The target is a DUF45 domain-containing protein from a Candidatus Bathyarchaeota archaeon.

Target sequence: MRIPMDSGDQPELDGILFKFKVVKDVIDGRAEAALERLSSRYGVPKPEVRVGRVKGRSRSRGCYDPRRRIIYAASSDQLRDPRVILHEFYHHLRCSLEGGGGAEKYADRFAEDFVRSYLRVMGGSSREEVG

Starting binder sequence: MDKKEIFEAIIREGPDSKAFRDFLAYARRKIGPRIFKRREDSYKGAEGNPLGFYAFAFELLEDLAEAEQ

The two are predicted to dock like this:
């Protein structure tokens, strides 16, 4: 028996796969692709990403320049760190949709939500649930 | 090939279905055995996890769409 289903029948799965793919792209060295996916999902312009240190922010693992819409990762390792990239994208998102000023803890929370989806896909095979 | 319809059918029928086996064979032919193996290897730790199965299928569908451009 086939139960009729409306279109859009797995929105929770779509959200998990979206976040998973963003994190996987960053880890695999495709931060530009991850940013394109993020920007398309949230309806904001795609920011640039560069490796480099910004004067006055030499102790940060990353930063966001809202005037130029550039995410800076302090090193190539940081460019592959999804927590760094997603933290800075949160600032871009807030600047693009509202008047900036996002708290650092909310930026970290945003990034951890994505990392959790990645771990559910990749890390849950032995312990997610007895099944 | 309608990407959404294929994905929904694969999810509905599951990892042990003929539909999924046919999809894998098709994907392997289109993207090549080297890229296919790399994708397959990415999900070794997720065997038996339904989310791993969905993510693998999703990524292959994206690869197929790119190859068809």
């Amino acid at each position: 028996m086939r139960i009729p289903m409306d279109s859009g029948d797995q929105p929770e799965l779509d959200g998990i796969l979206f976040k998973f793919k963003v994190v996987k792209d960053v880890i695999d060295g495709r931060a530009e692709a991850a940013l394109e996916r993020l920007s398309s999902r949230y309806g904001v312009p795609k920011p640039e990403v560069r490796v480099g240190r910004v004067k006055g922010r030499s102790r940060s693992r990353g930063c966001y320049d809202p005037r130029r819409r550039i995410i800076y990762a302090a090193s190539s390792d940081q460019l592959r760190d999804p927590r760094v990239i997603l933290h800075e994208f949160y600032h871009h998102l807030r600047c693009s949709l509202e008047g900036g000023g996002g708290a650092e803890k909310y930026a970290d929370r945003f990034a951890e939500d994505f990392v959790r989806s990645y771990l559910r896909v990749m890390g849950g095979s032995s312990r997610e649930e007895v099944g | 090939m309608d990407k959404k319809e294929i994905f929904e059918a694969i999810i509905r029928e599951g990892p042990d279905s003929k539909a999924f086996r046919d999809f894998l064979a098709y994907a392997r032919r289109k993207i090549g055995p080297r890229i296919f193996k790399r994708r397959e290897d990415s999900y070794k730790g997720a065997e038996g996890n339904p989310l791993g199965f969905y993510a693998f299928a999703f990524e292959l569908l994206e690869d197929l769409a790119e190859a068809e451009q």

All structures and binding effects here are computed rather than measured, and the predictions may be mistaken.

The first step, E62Y, is expected to reduce affinity sharply. Glu62, on binder helix 4, forms a salt bridge with the target's Arg37, and with tyrosine there the binder has no reliably modelled position. Losing the negative charge opposite arginine is a likely cause, though the bulky ring may also matter.

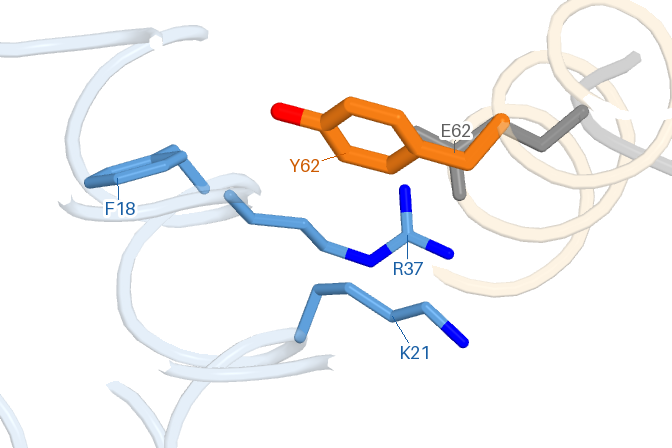
E62Y near the target's Phe18, Lys21 and Arg37, with the old side chain in gray, the new one in orange and target residues in blue. The close-ups each come from a single predicted structure, whose polar contacts are dashed; the text follows the consensus of the predictions, so the two can differ.

Step 2 combines K4F, E8N and L51V, for a large predicted loss. Lys4 and Glu8, on binder helix 1, have no consistent contact with the target, whereas Leu51 on helix 4 rests against the target's Ile16, Arg120 and Val121. Shorter, branched valine may fill that site poorly, but the variant's placement is uncertain and the three effects cannot be separated.

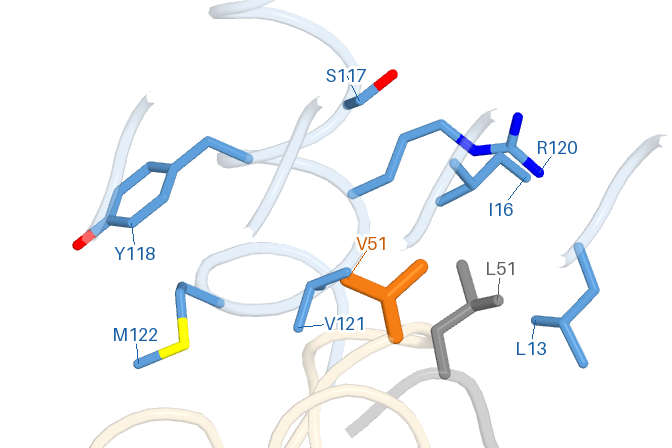
L51V, overlaid on the parent's pose, near the target's Ile16, Arg120 and Val121.

Together, E8D, L24I and F36A leave predicted affinity about unchanged in step 3. These positions, on binder helices 1, 2 and 3, make no lasting target contact before or after. The binder shifts, its Tyr54 leaving the target's Leu17 and its Arg39 approaching the target's similarly charged Lys21 and Lys24. The parent sequence stays as it is.

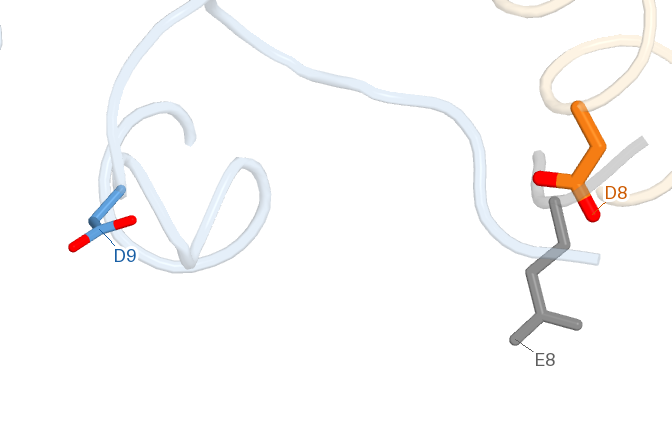
E8D near the target's Asp9.

In step 4, E59M brings a large predicted loss. Glu59, on binder helix 4, lies against the target's Lys21 and forms salt bridges with both it and Lys24. Methionine offers length but no charge, and no dependable complex emerges, suggesting that these lysines need an acidic partner.

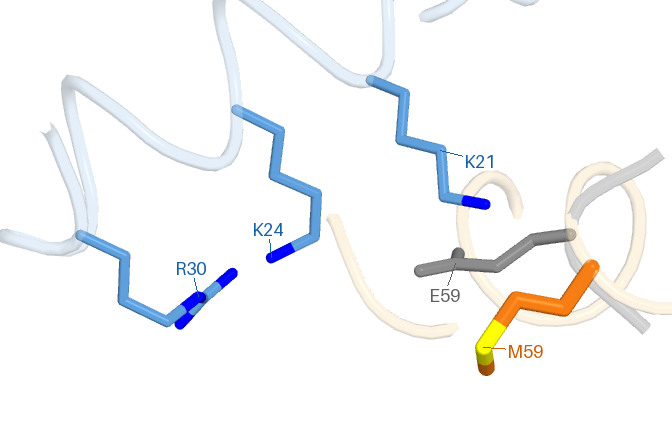
E59M near the target's Lys21, Lys24 and Arg30.

Step 5 tests L51E, which is expected to reduce affinity greatly. Leucine's contacts with the target's Ile16, Arg120 and Val121 give way to an unresolved binding arrangement. Despite the nearby arginine, the site appears to need nonpolar packing, and burying a carboxylate beside isoleucine and valine would be costly.

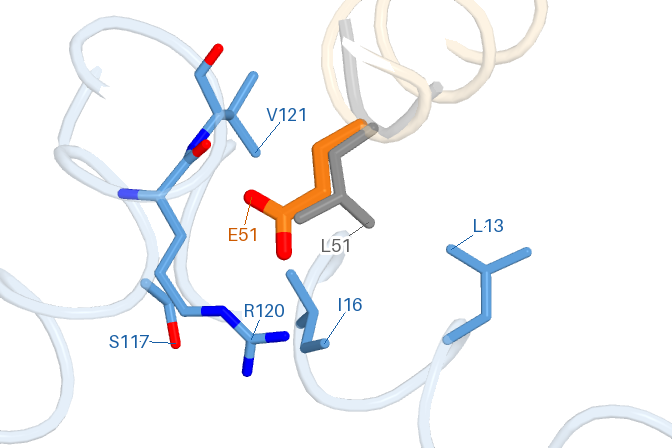
L51E, overlaid on the parent's pose, near the target's Ile16, Arg120 and Val121.

With A46P in step 6, the predicted loss is again large. Ala46, in the binder loop before helix 4, only grazes the target's Val121, so its contacts hardly explain why the variant cannot be placed reliably. Proline restricts the backbone and may distort this loop, whose Asn49 hydrogen-bonds to the backbone of the target's Arg120 and Val121.

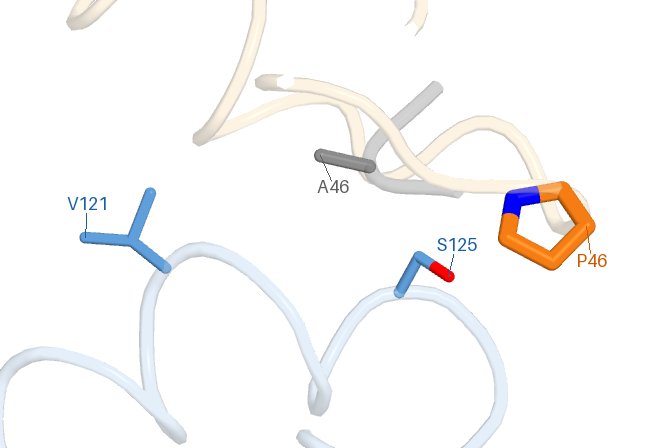
A46P, overlaid on the parent's pose, near the target's Val121 and Ser125.

Step 7 joins N49Y, L51H and E62Y, and affinity is expected to fall steeply. The mutations replace the binder's hydrogen-bonding loop amide, its packing leucine and its partner for the target's Arg37, leaving no trustworthy pose. E62Y alone already gives a large predicted loss, so little can be inferred about the other two.

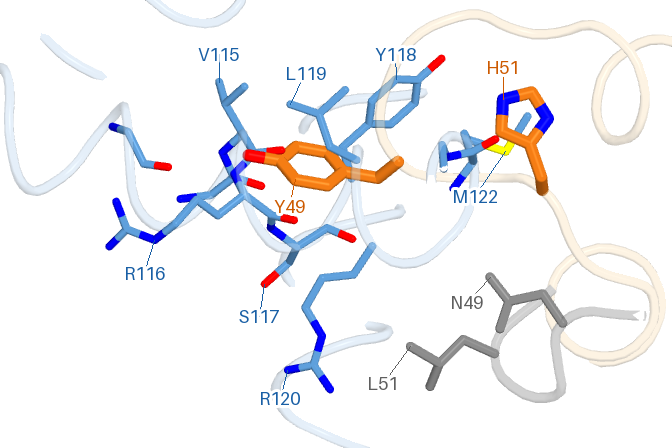
N49Y and L51H, overlaid on the parent's pose, near target residues including Ser117, Arg120 and Met122.

F58I, in step 8, is expected to reduce affinity. Phe58 on binder helix 4 lies against the target's Leu17, while the isoleucine variant has no well-defined placement. Both side chains are hydrophobic, so the reach and flat face of the ring probably matter.

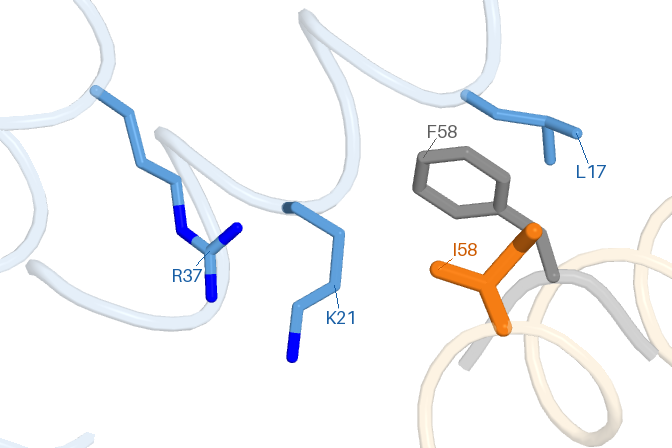
F58I near the target's Leu17, Lys21 and Arg37.

Step 9 makes G52A, a large predicted gain. Glycine and alanine alike only brush the target's Val121, and the binder's Tyr54 loses contact with the target's Leu17, so contacts do not account for the result. Alanine favors helical structure more than glycine does and may steady helix 4. G52A enters the parent sequence.

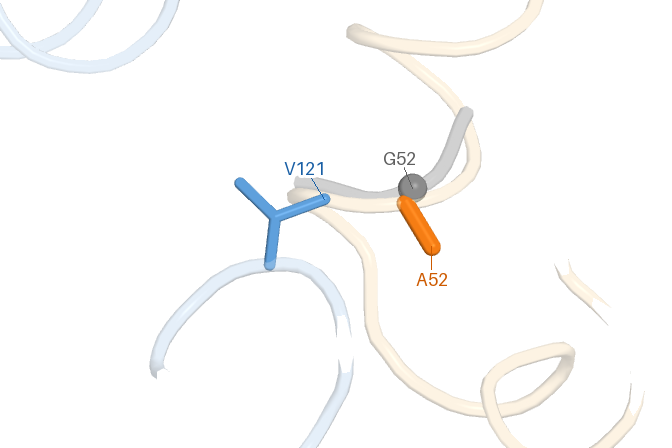
G52A beside the target's Val121.

In step 10, L51I, E59N and E62H together are expected to reduce affinity severely. The variant, whose position is uncertain, reshapes the side chain facing the target's Ile16 and Val121 and removes the acids paired with its Lys21, Lys24 and Arg37. The lost charges fit the earlier results, although no single mutation can be blamed.

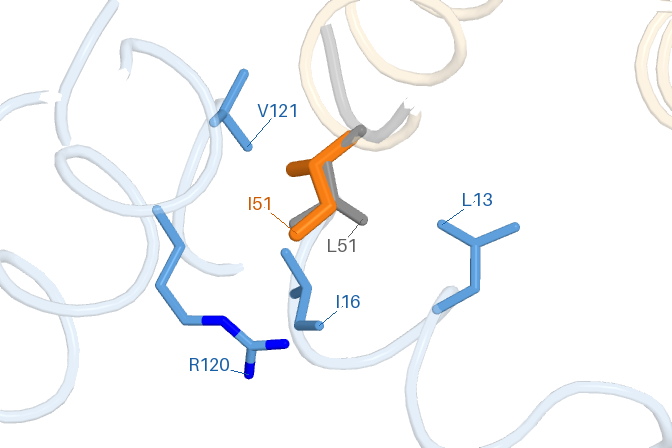
L51I, overlaid on the parent's pose, near the target's Ile16, Arg120 and Val121.

A predicted loss follows Y54W in step 11. Tryptophan keeps tyrosine's contact from helix 4 to the target's Leu13, but the binder moves. Its Phe7 leaves the target's Leu17, and its Glu59 no longer packs against the target's Lys24. The larger ring seems to fit only at the expense of other contacts.

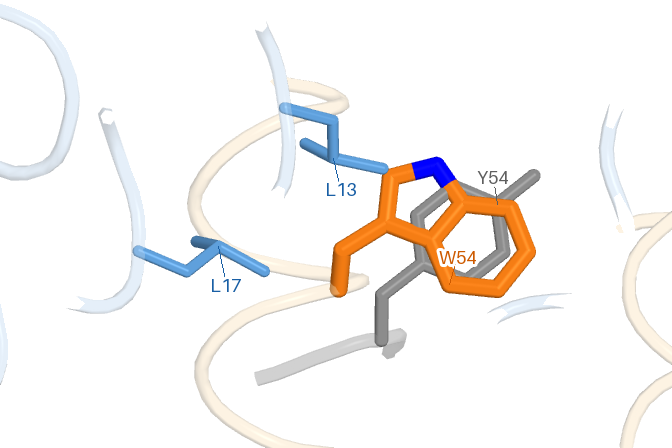
Y54W near the target's Leu13 and Leu17.

Step 12, Y26E, has no appreciable effect on predicted affinity. Neither residue at this position on binder helix 2 engages the target consistently, which may explain the tolerance. The binder's Tyr54 regains contact with the target's Leu17, but the mutation is not kept.

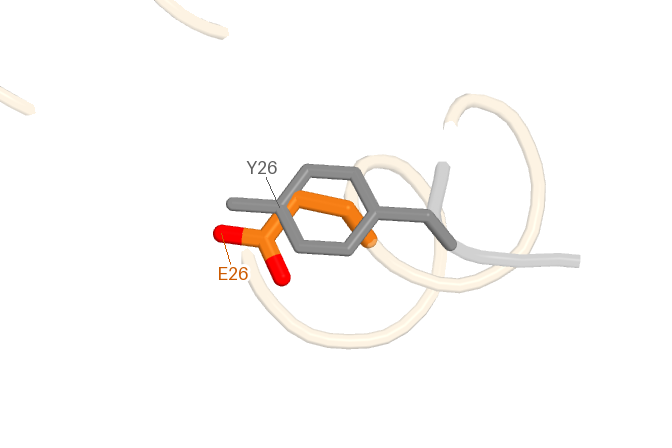
Y26E, with no target residue close enough to be drawn.

In step 13, A55I is expected to reduce affinity drastically. Ala55 on binder helix 4 sits against the target's Phe20, and with isoleucine the complex is no longer modelled convincingly. There is probably too little room for a branched side chain between the two surfaces.

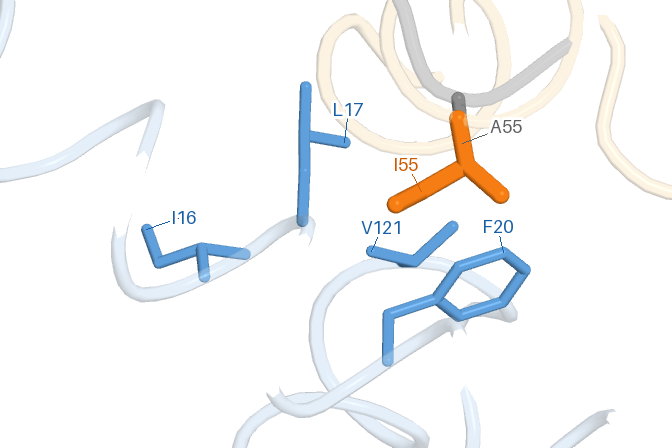
A55I, overlaid on the parent's pose, near the target's Ile16, Leu17, Phe20 and Val121.

Step 14 introduces A46K, which is expected to enhance affinity. In the current parent, Ala46 touches the target's Met122, and lysine preserves this contact. The binder's Glu59 gains packing against the target's Phe20, but its Tyr43 leaves Phe20 and Met122, and its Arg39 nears the target's Lys21 and Lys24. These mixed changes give no clear explanation, though lysine's long chain may cover methionine better without constraining the loop as proline would. A46K joins G52A in the parent sequence.

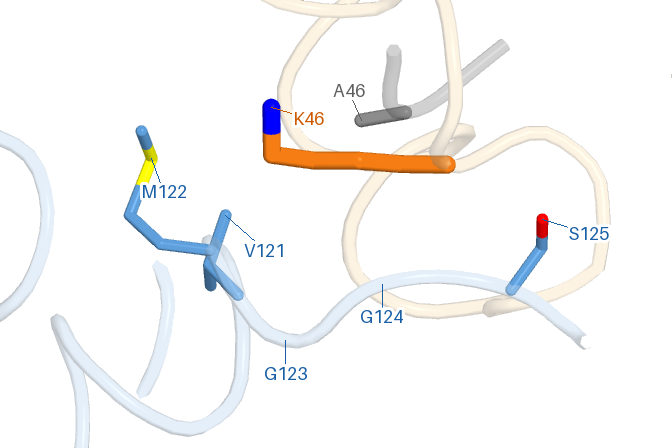
A46K near the target's Val121, Met122 and Ser125.

For E8Q, K18Q and R39I in step 15, predicted affinity holds roughly level. Gln8 gains a hydrogen bond to the target's Gln10, position 18 on helix 2 remains out of contact, and Ile39 removes a positive charge near the target's Lys21 and Lys24. As the binder shifts, its Tyr43 returns to the target's Phe20 and Met122, its Lys46 hydrogen-bonds to the Met122 backbone, and its Glu59 leaves Phe20. Attractive contacts evidently need not add up to a predicted gain, and the parent sequence is retained.

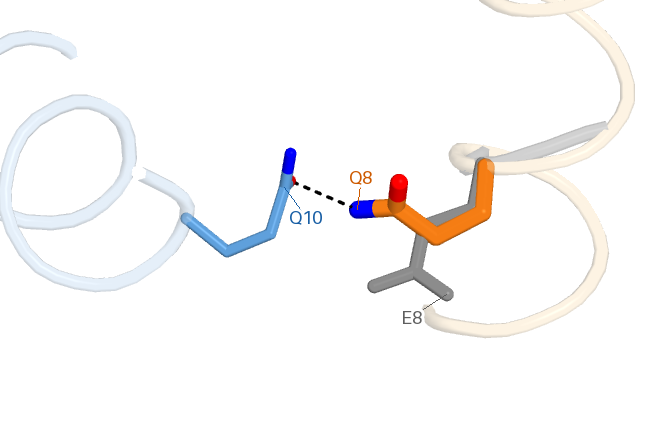
E8Q near the target's Gln10, with the parent binder overlaid on the new pose.

Step 16 combines E8Q, S42Q and A55G, for a predicted gain. Gln8 now rests against the target's Asp9, and Gln42 on helix 3 keeps serine's hydrogen bond to the target's Lys24. Where Ala55 pressed on the target's Phe20, glycine lightly touches Leu17, Phe20 and Val121. The binder shifts, so that its Tyr43 meets the target's Met122, its Lys46 bonds to that residue's backbone, and its Leu51 leaves the target's Ile16. Removing an acid near Asp9 or making room at position 55 could help, but neither is tested alone. All three mutations are kept.

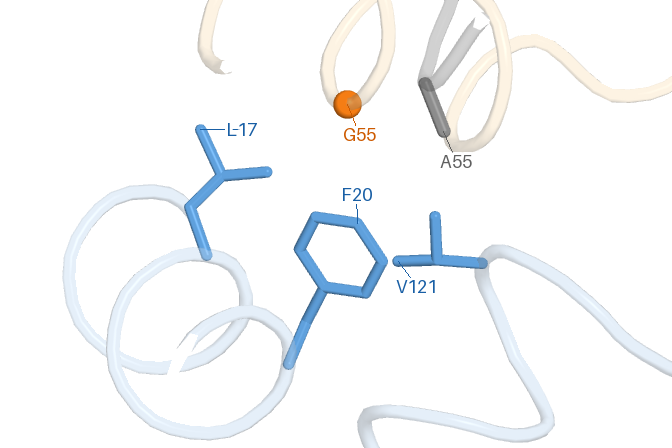
A55G near the target's Leu17, Phe20 and Val121.

The best design overall carries E8Q, S42Q, A46K, G52A and A55G. It has a confidently modelled interface and a large predicted gain in affinity over the start.

Final binder sequence: MDKKEIFQAIIREGPDSKAFRDFLAYARRKIGPRIFKRREDQYKGKEGNPLAFYGFAFELLEDLAEAEQ

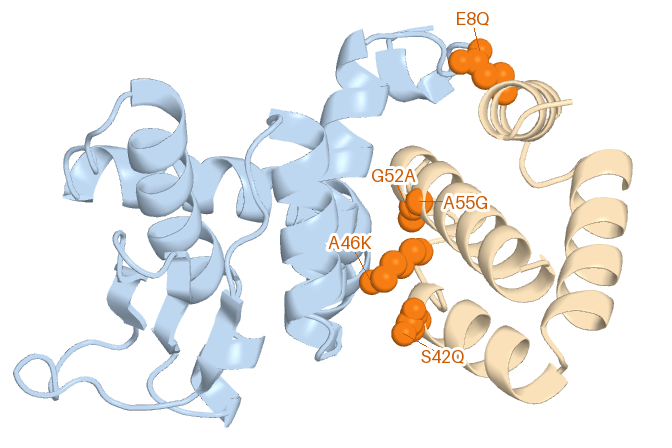
The whole final complex, with the target in pale blue, the binder in pale orange and side chains that differ from the start as orange spheres.

For this target, the predictions favor a binder whose helix 4 combines acidic and hydrophobic side chains. Glu59 pairs with the target's Lys21 and Lys24, and Glu62 with its Arg37. Leu51 packs against the target's Arg120 and Val121, while the rings of Tyr54 and Phe58, joined by Phe7 from helix 1, cover its Leu13 and Leu17. Alanine is preferred to glycine at binder position 52, and position 55 appears to need a very small residue.

Beside this helix, the favored design uses Asn49 and Lys46 to hydrogen-bond to the target's backbone from Arg120 to Met122, with Tyr43 against Met122 and a polar residue at position 42 reaching Lys24. The predictions argue against neutralizing either helix 4 glutamate, placing an acid at 51, adding bulk at 54 or 55, trading the ring at 58 for isoleucine, or putting proline at 46.